A leucine on one helix of the target lay between two loops of the starting nanobody, touched by CDR2 and CDR3 alike. The target was the HTH-type transcriptional regulator SinR from Pseudomonadota, possibly just one domain of it. All structures and binding effects described here came from computational prediction, and none was measured at the bench.

Target sequence: MPKNQSNYKQLFSHNLRRLRESKNISQENLANLAGLHRTYVSSVERGERNISIDSMEKLANALNVDIRELLDPKLLKE

Starting nanobody: QVKLEESGGGLVQAGGSLRLSCAASERSSSLLLAAWFRQAPGAEREFVAVINLKVGGTYYADSVKGRFTISRDNAKVTVYLQMNNLKREDTAVYFCAVAEDLEPFEIPENYKYWGQGTQVTVSS

Predicted complex (target, then binder):
């Protein structure tokens, strides 16, 4: 079976989008409240960027969720 | 229970500045957002600015962008609104509000605690 080299990048991207959409906020509004640029957030949600741990923390804090929720594989099965 | 006390309102000439303060009666780690809203006579309450209390990120209504600055005092549970280059259209009662979760922050109904408001009047 081929390795999924982007599995965690895809997992984070999916969970970020789901959590943001569940709160009914735009990528731009999330980025502003997290202190990040909108294009950074959009590229992370598209799976096009390797996010730093510091940026993951900023996004988790802005969303008011535990950082582990952004890495939780159970959200993929919904 | 969080009580909010606004201060700093008053009468100011157009082009002038005011600094509003919003002090919380107690610390609460559950607070996520602090915002300012304003209401002119006969109008609906409108969003002015918001700050994320955990990260410090901010967002502004287009009508005040570049003139108003929301900030916080990390040593105290106080949120500020610095208002520069004030215009007659800025005349309103200004309210501070706080929320415990991230929801659409321009909607007043998403805020859990509210101050009683402070009047800002801009004269020509």

Numbering runs sequentially along each chain, without an antibody scheme. That leucine was target L33, not to be confused with the binder's own L33. Every replacement below was made in the binder.

Trial 1 made K54S+D101Q. In CDR2, K54 had hydrogen-bonded to target N64, and in CDR3, D101 had formed a salt bridge with target K23. Following these replacements, the binder was predicted to bind far more weakly than the starting design. It had no reliable pose. Neutral glutamine cannot form a salt bridge, which may have mattered, though the serine's share was unknown.

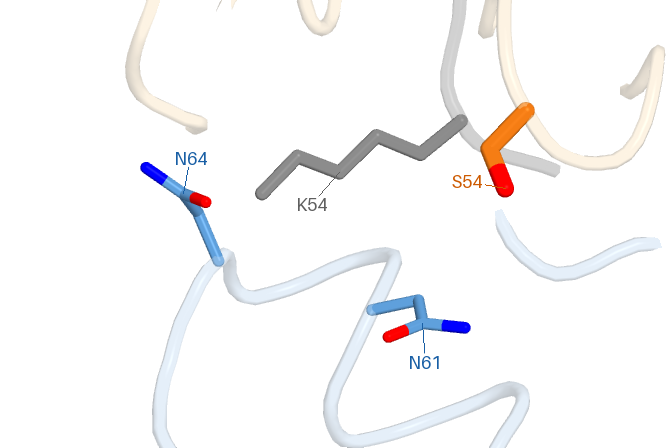
K54S near target N61 and N64, with the old side chain gray, the new one orange and target residues blue. These views use one predicted model apiece and draw its polar contacts as dashes; the text follows the consensus of the predictions, so the two can differ.

Trial 2 tried P104Y+F105Y in CDR3, where P104 had rested against target N24 and F105 against target N29 and L33. The thing to know about this pair is that it greatly weakened the predicted interaction. No dependable pose emerged. Tyrosine may have been too bulky at 104, or its hydroxyl unwelcome beside the target leucine at 105.

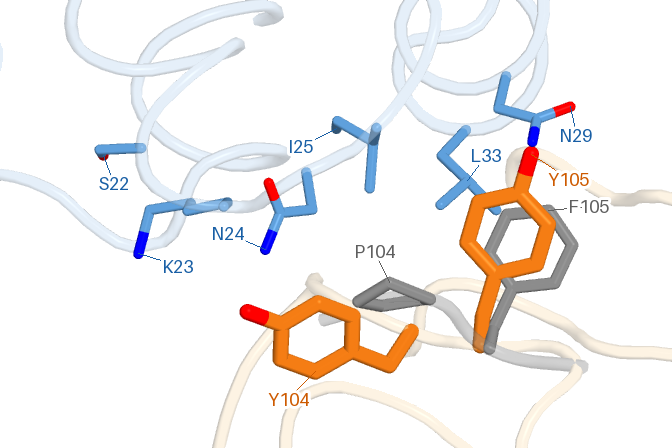
P104Y+F105Y laid onto the earlier pose, near target N24, N29 and L33.

Trial 3 combined L33E+D101T. Binder L33, in CDR1, had only grazed target L33, while D101 had paired with target K23. In a word, the prediction was worse, and by a wide margin. The binder could not be placed with confidence. Removing the acid beside a lysine and adding one near a leucine could each have hurt.

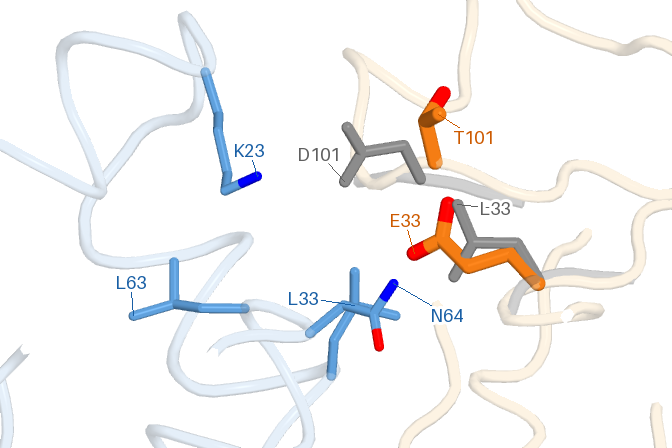
L33E+D101T laid onto the earlier pose, near target K23 and L33.

Trial 4 made N52K+P104R. N52, in CDR2, had lain against target L33, and P104 against target N24. With these replacements, predicted binding fell sharply. The pose was uncertain, but a long, charged lysine plausibly fitted badly beside the leucine, and the arginine may have been repelled by nearby target K23.

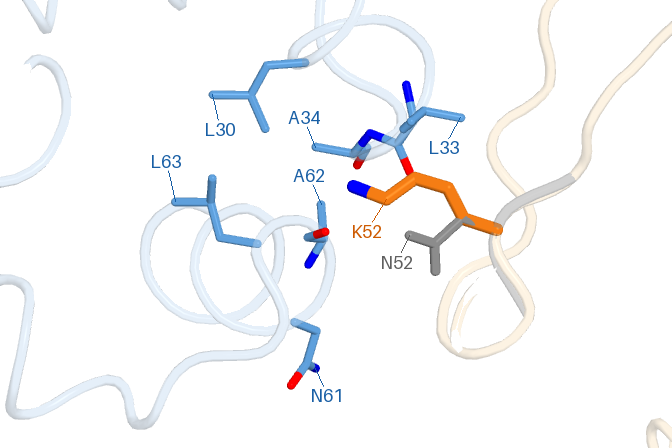
N52K laid onto the earlier pose, near target L33, A34 and A62.

Trial 5 introduced N52D+V55E in CDR2. N52 had touched target L33, and V55 had nestled among target A34, N61 and A62. The main finding was a far weaker predicted interaction. No pose was convincing. Both acids would have faced largely nonpolar surface, probably giving up water without finding a compensating charge.

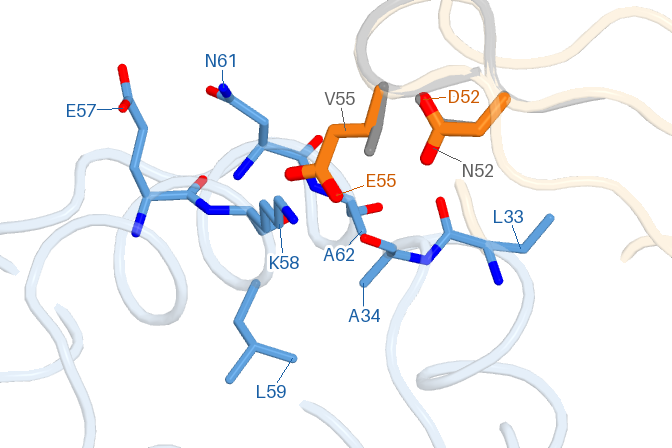
N52D+V55E laid onto the earlier pose, near target L33, A34, N61 and A62.

Trial 6 paired V55I+P104R, changing the valine beside target A34, N61 and A62 and the proline beside target N24. Put briefly, predicted binding was much worse. The binder again lacked a trustworthy pose. Isoleucine adds only one carbon, but P104R had also been in trial 4, so this said little about the room around 55.

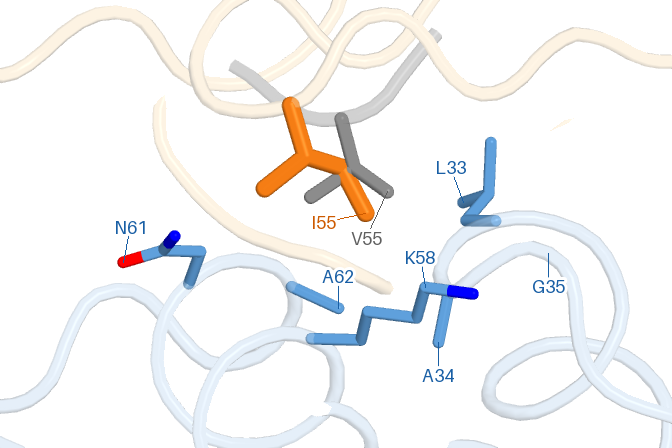
V55I near target A34, N61 and A62.

Trial 7 made N52I+V55H, at the CDR2 positions that had met target L33 and the patch around target A34 and A62. Afterward, the binder was expected to bind far more weakly. Its placement was unresolved. Branched isoleucine and the histidine ring may have been the wrong shapes for this close approach to the helices.

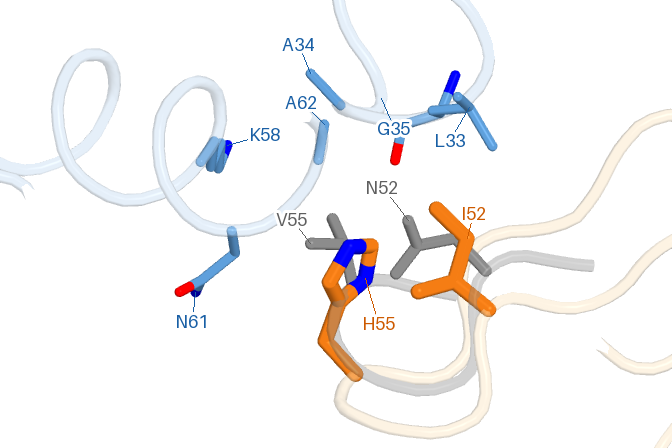
N52I+V55H near target L33, A34, N61 and A62.

Trial 8 tried L32F+L102W. Binder L32, in CDR1, had leaned on target N64, and L102, in CDR3, on target K23, I25 and L63. What this pair did was weaken the predicted interaction. No firm pose resulted. Both replacements kept hydrophobic character while adding bulk, so crowding was a reasonable guess.

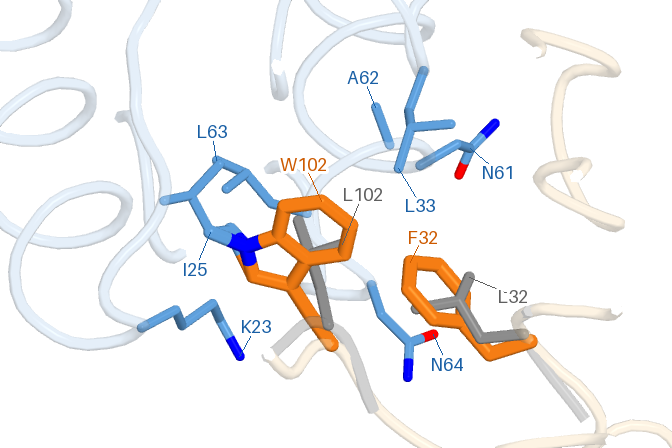
L32F+L102W near target K23, I25, L63 and N64.

Trial 9 made Y59E+E103Y. Y59, in CDR2, had lain against target N32, while E103, in CDR3, had just brushed target K23 and I25. Summed up in a word, predicted binding was better, and both replacements were carried forward. Y103 settled against target K23, whereas E59 only skimmed target N32 and L33. Binder N52 gained a hydrogen bond to the backbone of target A62, and L102 traded target L63 for L33. A ring lying along the lysine's hydrocarbon stem may have helped, though neither replacement was tested alone.

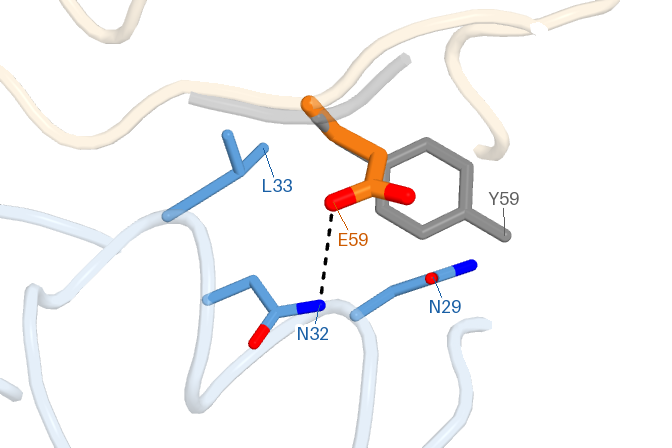
Y59E near target N29, N32 and L33.

Trial 10 added N52M+Y103Q to that design. N52 had touched target L33 and bonded to the backbone of target A62, and Y103 had rested on target K23. Following this change, modelled binding was far weaker than for the best design so far. The pose became unreliable. Methionine could not supply asparagine's hydrogen bond and glutamine lacked the ring, so either loss might have been responsible.

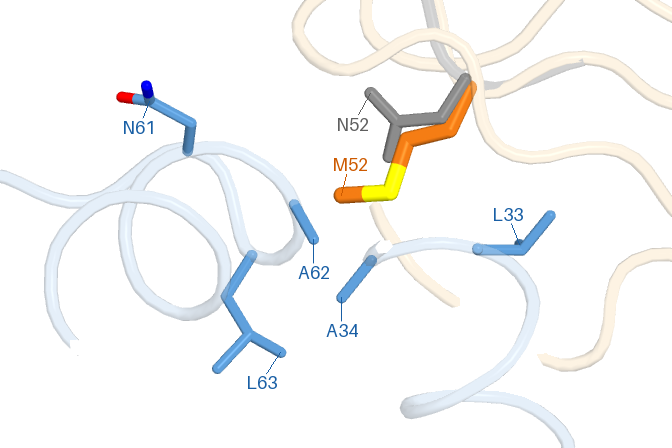
N52M laid onto the earlier pose, near target L33 and A62.

Trial 11 tried L32I+N52Y. Binder L32 had contacted target A62 and N64, with N52 alongside at target L33 and A62. The point to note was a much weaker predicted interaction. No clear pose was found. Tyrosine was probably too large for the space asparagine had filled, though the altered branching at 32 could also have contributed.

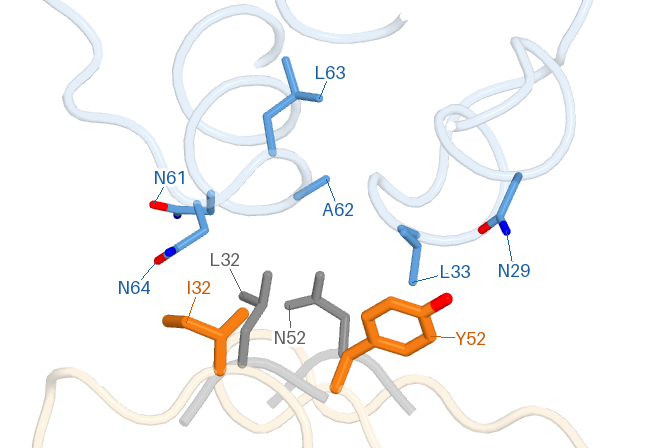
L32I+N52Y near target L33, A62 and N64.

Trial 12 made P104N+I107K in CDR3. P104 had sat against target N24, and I107 had made no lasting target contact. In short, predicted binding was far better, and this became the best design so far. N104 stayed against target N24 and hydrogen-bonded to it, while its backbone bonded to that of target K23. Proline has no backbone NH to donate, so freeing that group plausibly helped. K107 still made no lasting contact, and its contribution was unknown.

The rest of the interface shifted too. Binder T58 formed a backbone-to-backbone hydrogen bond with target N32, and E59 moved against that residue and bonded to target N29. Binder K54 and the E100 backbone lost their hydrogen bonds to target N64, which suggested those were dispensable.

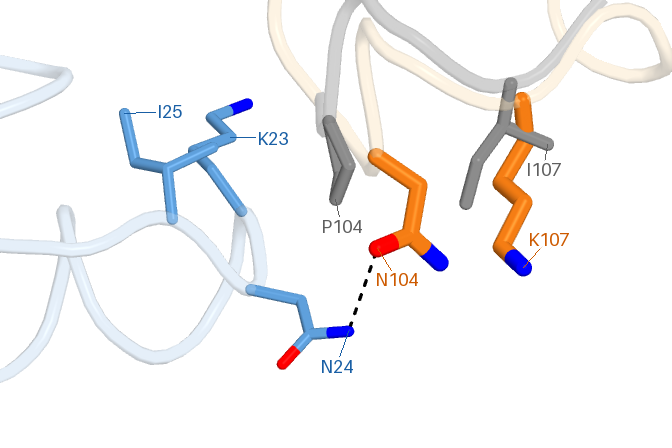
P104N+I107K with target K23, N24 and I25.

Trial 13 tested Y103R+F105W. Y103 had lain against target K23 and N24, and F105 against target I25, N29 and L33. After these replacements, expected binding was far weaker than for the best design so far. W105 kept the same partners. R103 bonded to the backbone of target S22 but brought positive charge close to target K23, and binder D101 and N104 lost close packing with target K23 and N24, respectively. Repulsion was a likely cause, with the larger ring at 105 another possibility.

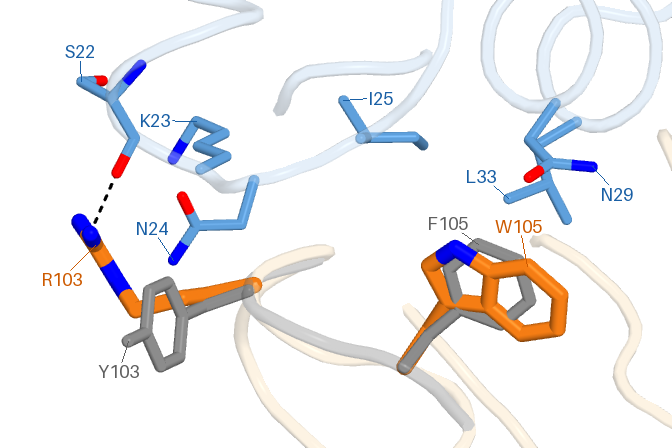
Y103R+F105W near target S22, K23, I25, N29 and L33.

Trial 14 made E59Y+Y103E, restoring the starting residues at both positions. E59 had been hydrogen-bonding to target N29 and N32 and touching L33, while Y103 had covered target K23 and N24. The thing to know here is that the predicted interaction weakened greatly. Y59 still touched both asparagines but bonded to neither, and E103 retained only target K23. The pair from trial 9 therefore still seemed to matter, and an acid at 103 was not enough to compensate, despite the neighboring lysine.

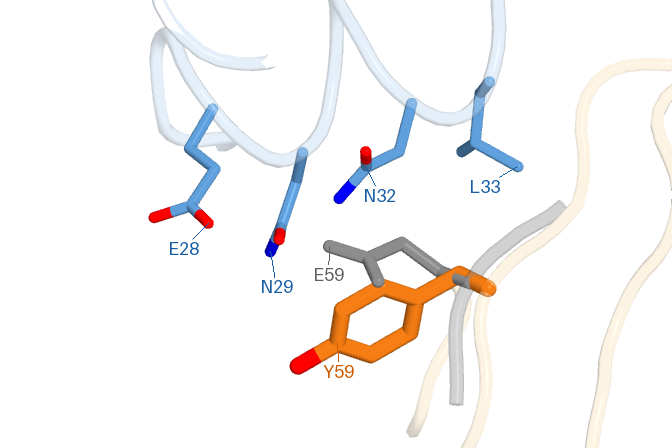
E59Y near target N29, N32 and L33.

Trial 15 combined T58H+F105L. T58, in CDR2, had bonded backbone to backbone with target N32, and F105 had spanned target I25, N29 and L33. The verdict on predicted binding was much worse. H58 preserved the backbone bond, but L105 no longer reached target I25. Binder E59 came near the like charge of target E28, and N104 lost its hydrogen bond to target N24, although K54 regained its bond to target N64. The smaller leucine may have underfilled the hydrophobic patch and let the binder shift.

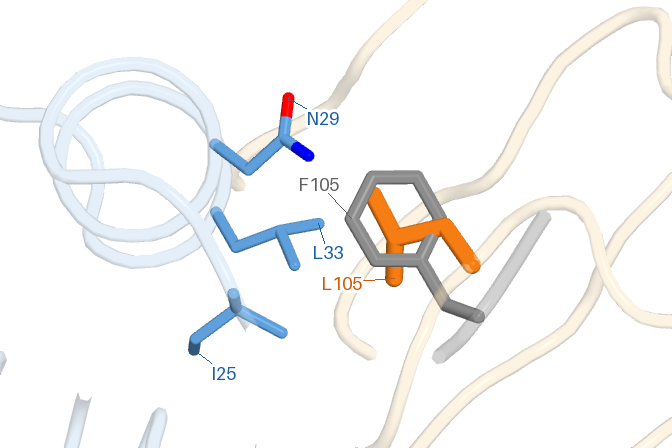
F105L near target I25, N29 and L33.

Trial 16 made Y103W+N104M. Both old residues had engaged target K23 and N24, with N104 supplying hydrogen bonds. With this pair, the binder was predicted to bind much more weakly. W103 touched target S22 and K23 but left N24. M104 kept the backbone bond to target K23 and lost the hydrogen bond to N24, while binder N52 and D101 lost some packing. A ring at 103 and a free backbone NH at 104 were apparently not sufficient in themselves.

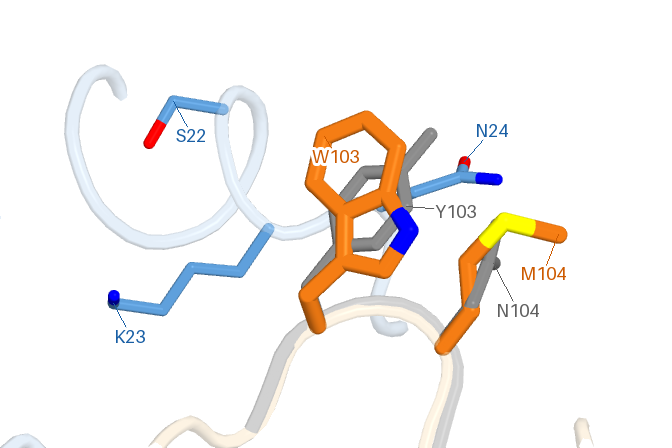
Y103W+N104M near target S22, K23 and N24.

Trial 17 tried L32V+V50Y. Binder L32 had rested on target N64, and V50, in CDR2, had made only glancing contact with target L33. The chief result was a large loss of predicted binding. No pose could be trusted. Valine may have fallen short of the target, or tyrosine may have crowded the approach to the leucine.

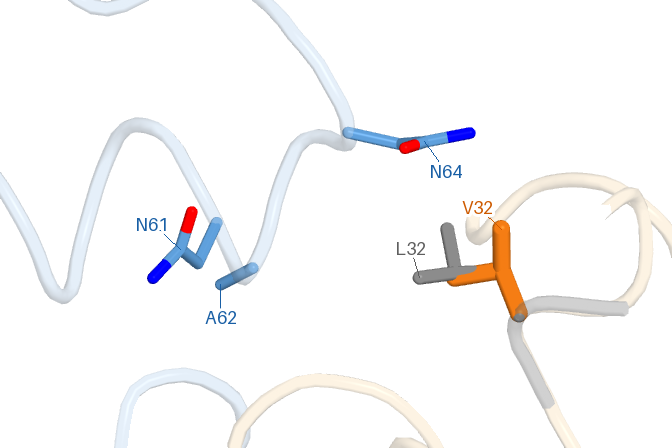
L32V laid onto the earlier pose, near target N61, A62 and N64.

Trial 18 made T58S+E59H. T58 had held target N32 through its backbone, and E59 had bonded to target N29 and N32. In a word, the prediction was worse, and greatly so. S58 hardly reached target N32, and H59 kept only its hydrogen bond to that residue. Binder K54 again bonded to target N64 without rescuing the design. CDR2 had probably loosened its hold on this helix.

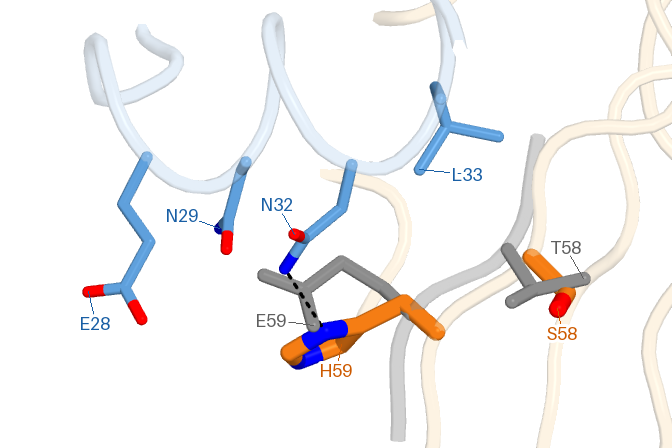
T58S+E59H near target N29, N32 and L33.

Trial 19 combined G57D+N104P. G57, in CDR2, had lightly touched target N32, L33 and G35, and N104 had bonded to target K23 and N24. Following these replacements, predicted binding was far weaker. There was no credible pose. Proline necessarily removed the hydrogen-bond donors at 104, but earlier designs had docked with it, so an aspartate squeezed into the glycine's place may have added to the damage.

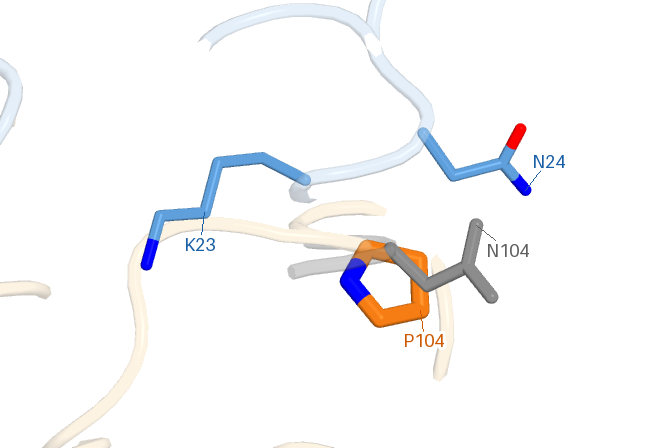
N104P laid onto the earlier pose, near target K23 and N24.

The best design overall came from trial 12 and carried Y59E+E103Y+P104N+I107K. Its predicted binding was far better than that of the start, and its interface was modelled with confidence.

Final sequence: QVKLEESGGGLVQAGGSLRLSCAASERSSSLLLAAWFRQAPGAEREFVAVINLKVGGTEYADSVKGRFTISRDNAKVTVYLQMNNLKREDTAVYFCAVAEDLYNFEKPENYKYWGQGTQVTVSS

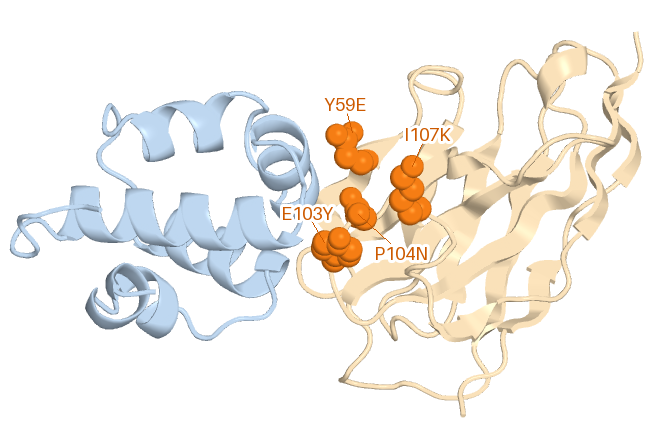
The final complex, with the target pale blue, the binder pale orange and side chains that differ from the start as orange spheres.

The predictions favored a close-fitting hydrophobic center on this target, bordered by hydrogen bonds. Around target L33, that meant binder L102, which also reached target K23 and L63, and F105, which also covered target I25 and N29. At target K23 and N24, they favored an acid at binder 101, tyrosine at 103 and asparagine at 104, bonding through both backbone and side chain. In CDR2, they favored compact N52 bonding to the backbone of target A62, V55 against target A34 and A62, the T58 backbone against target N32, and E59 bonding to target N29 and N32. Binder L32 maintained contact with target N64, where hydrogen bonds appeared optional.

The predictions disfavored variants that put positive charge near target K23, removed the acid at 101, placed charge or bulk at 52 and 55, or resized the hydrophobic side chains at 32, 102 and 105. Since every trial changed two residues, these preferences were inferences from pairs, best supported at 52, where many different replacements all accompanied a large predicted loss.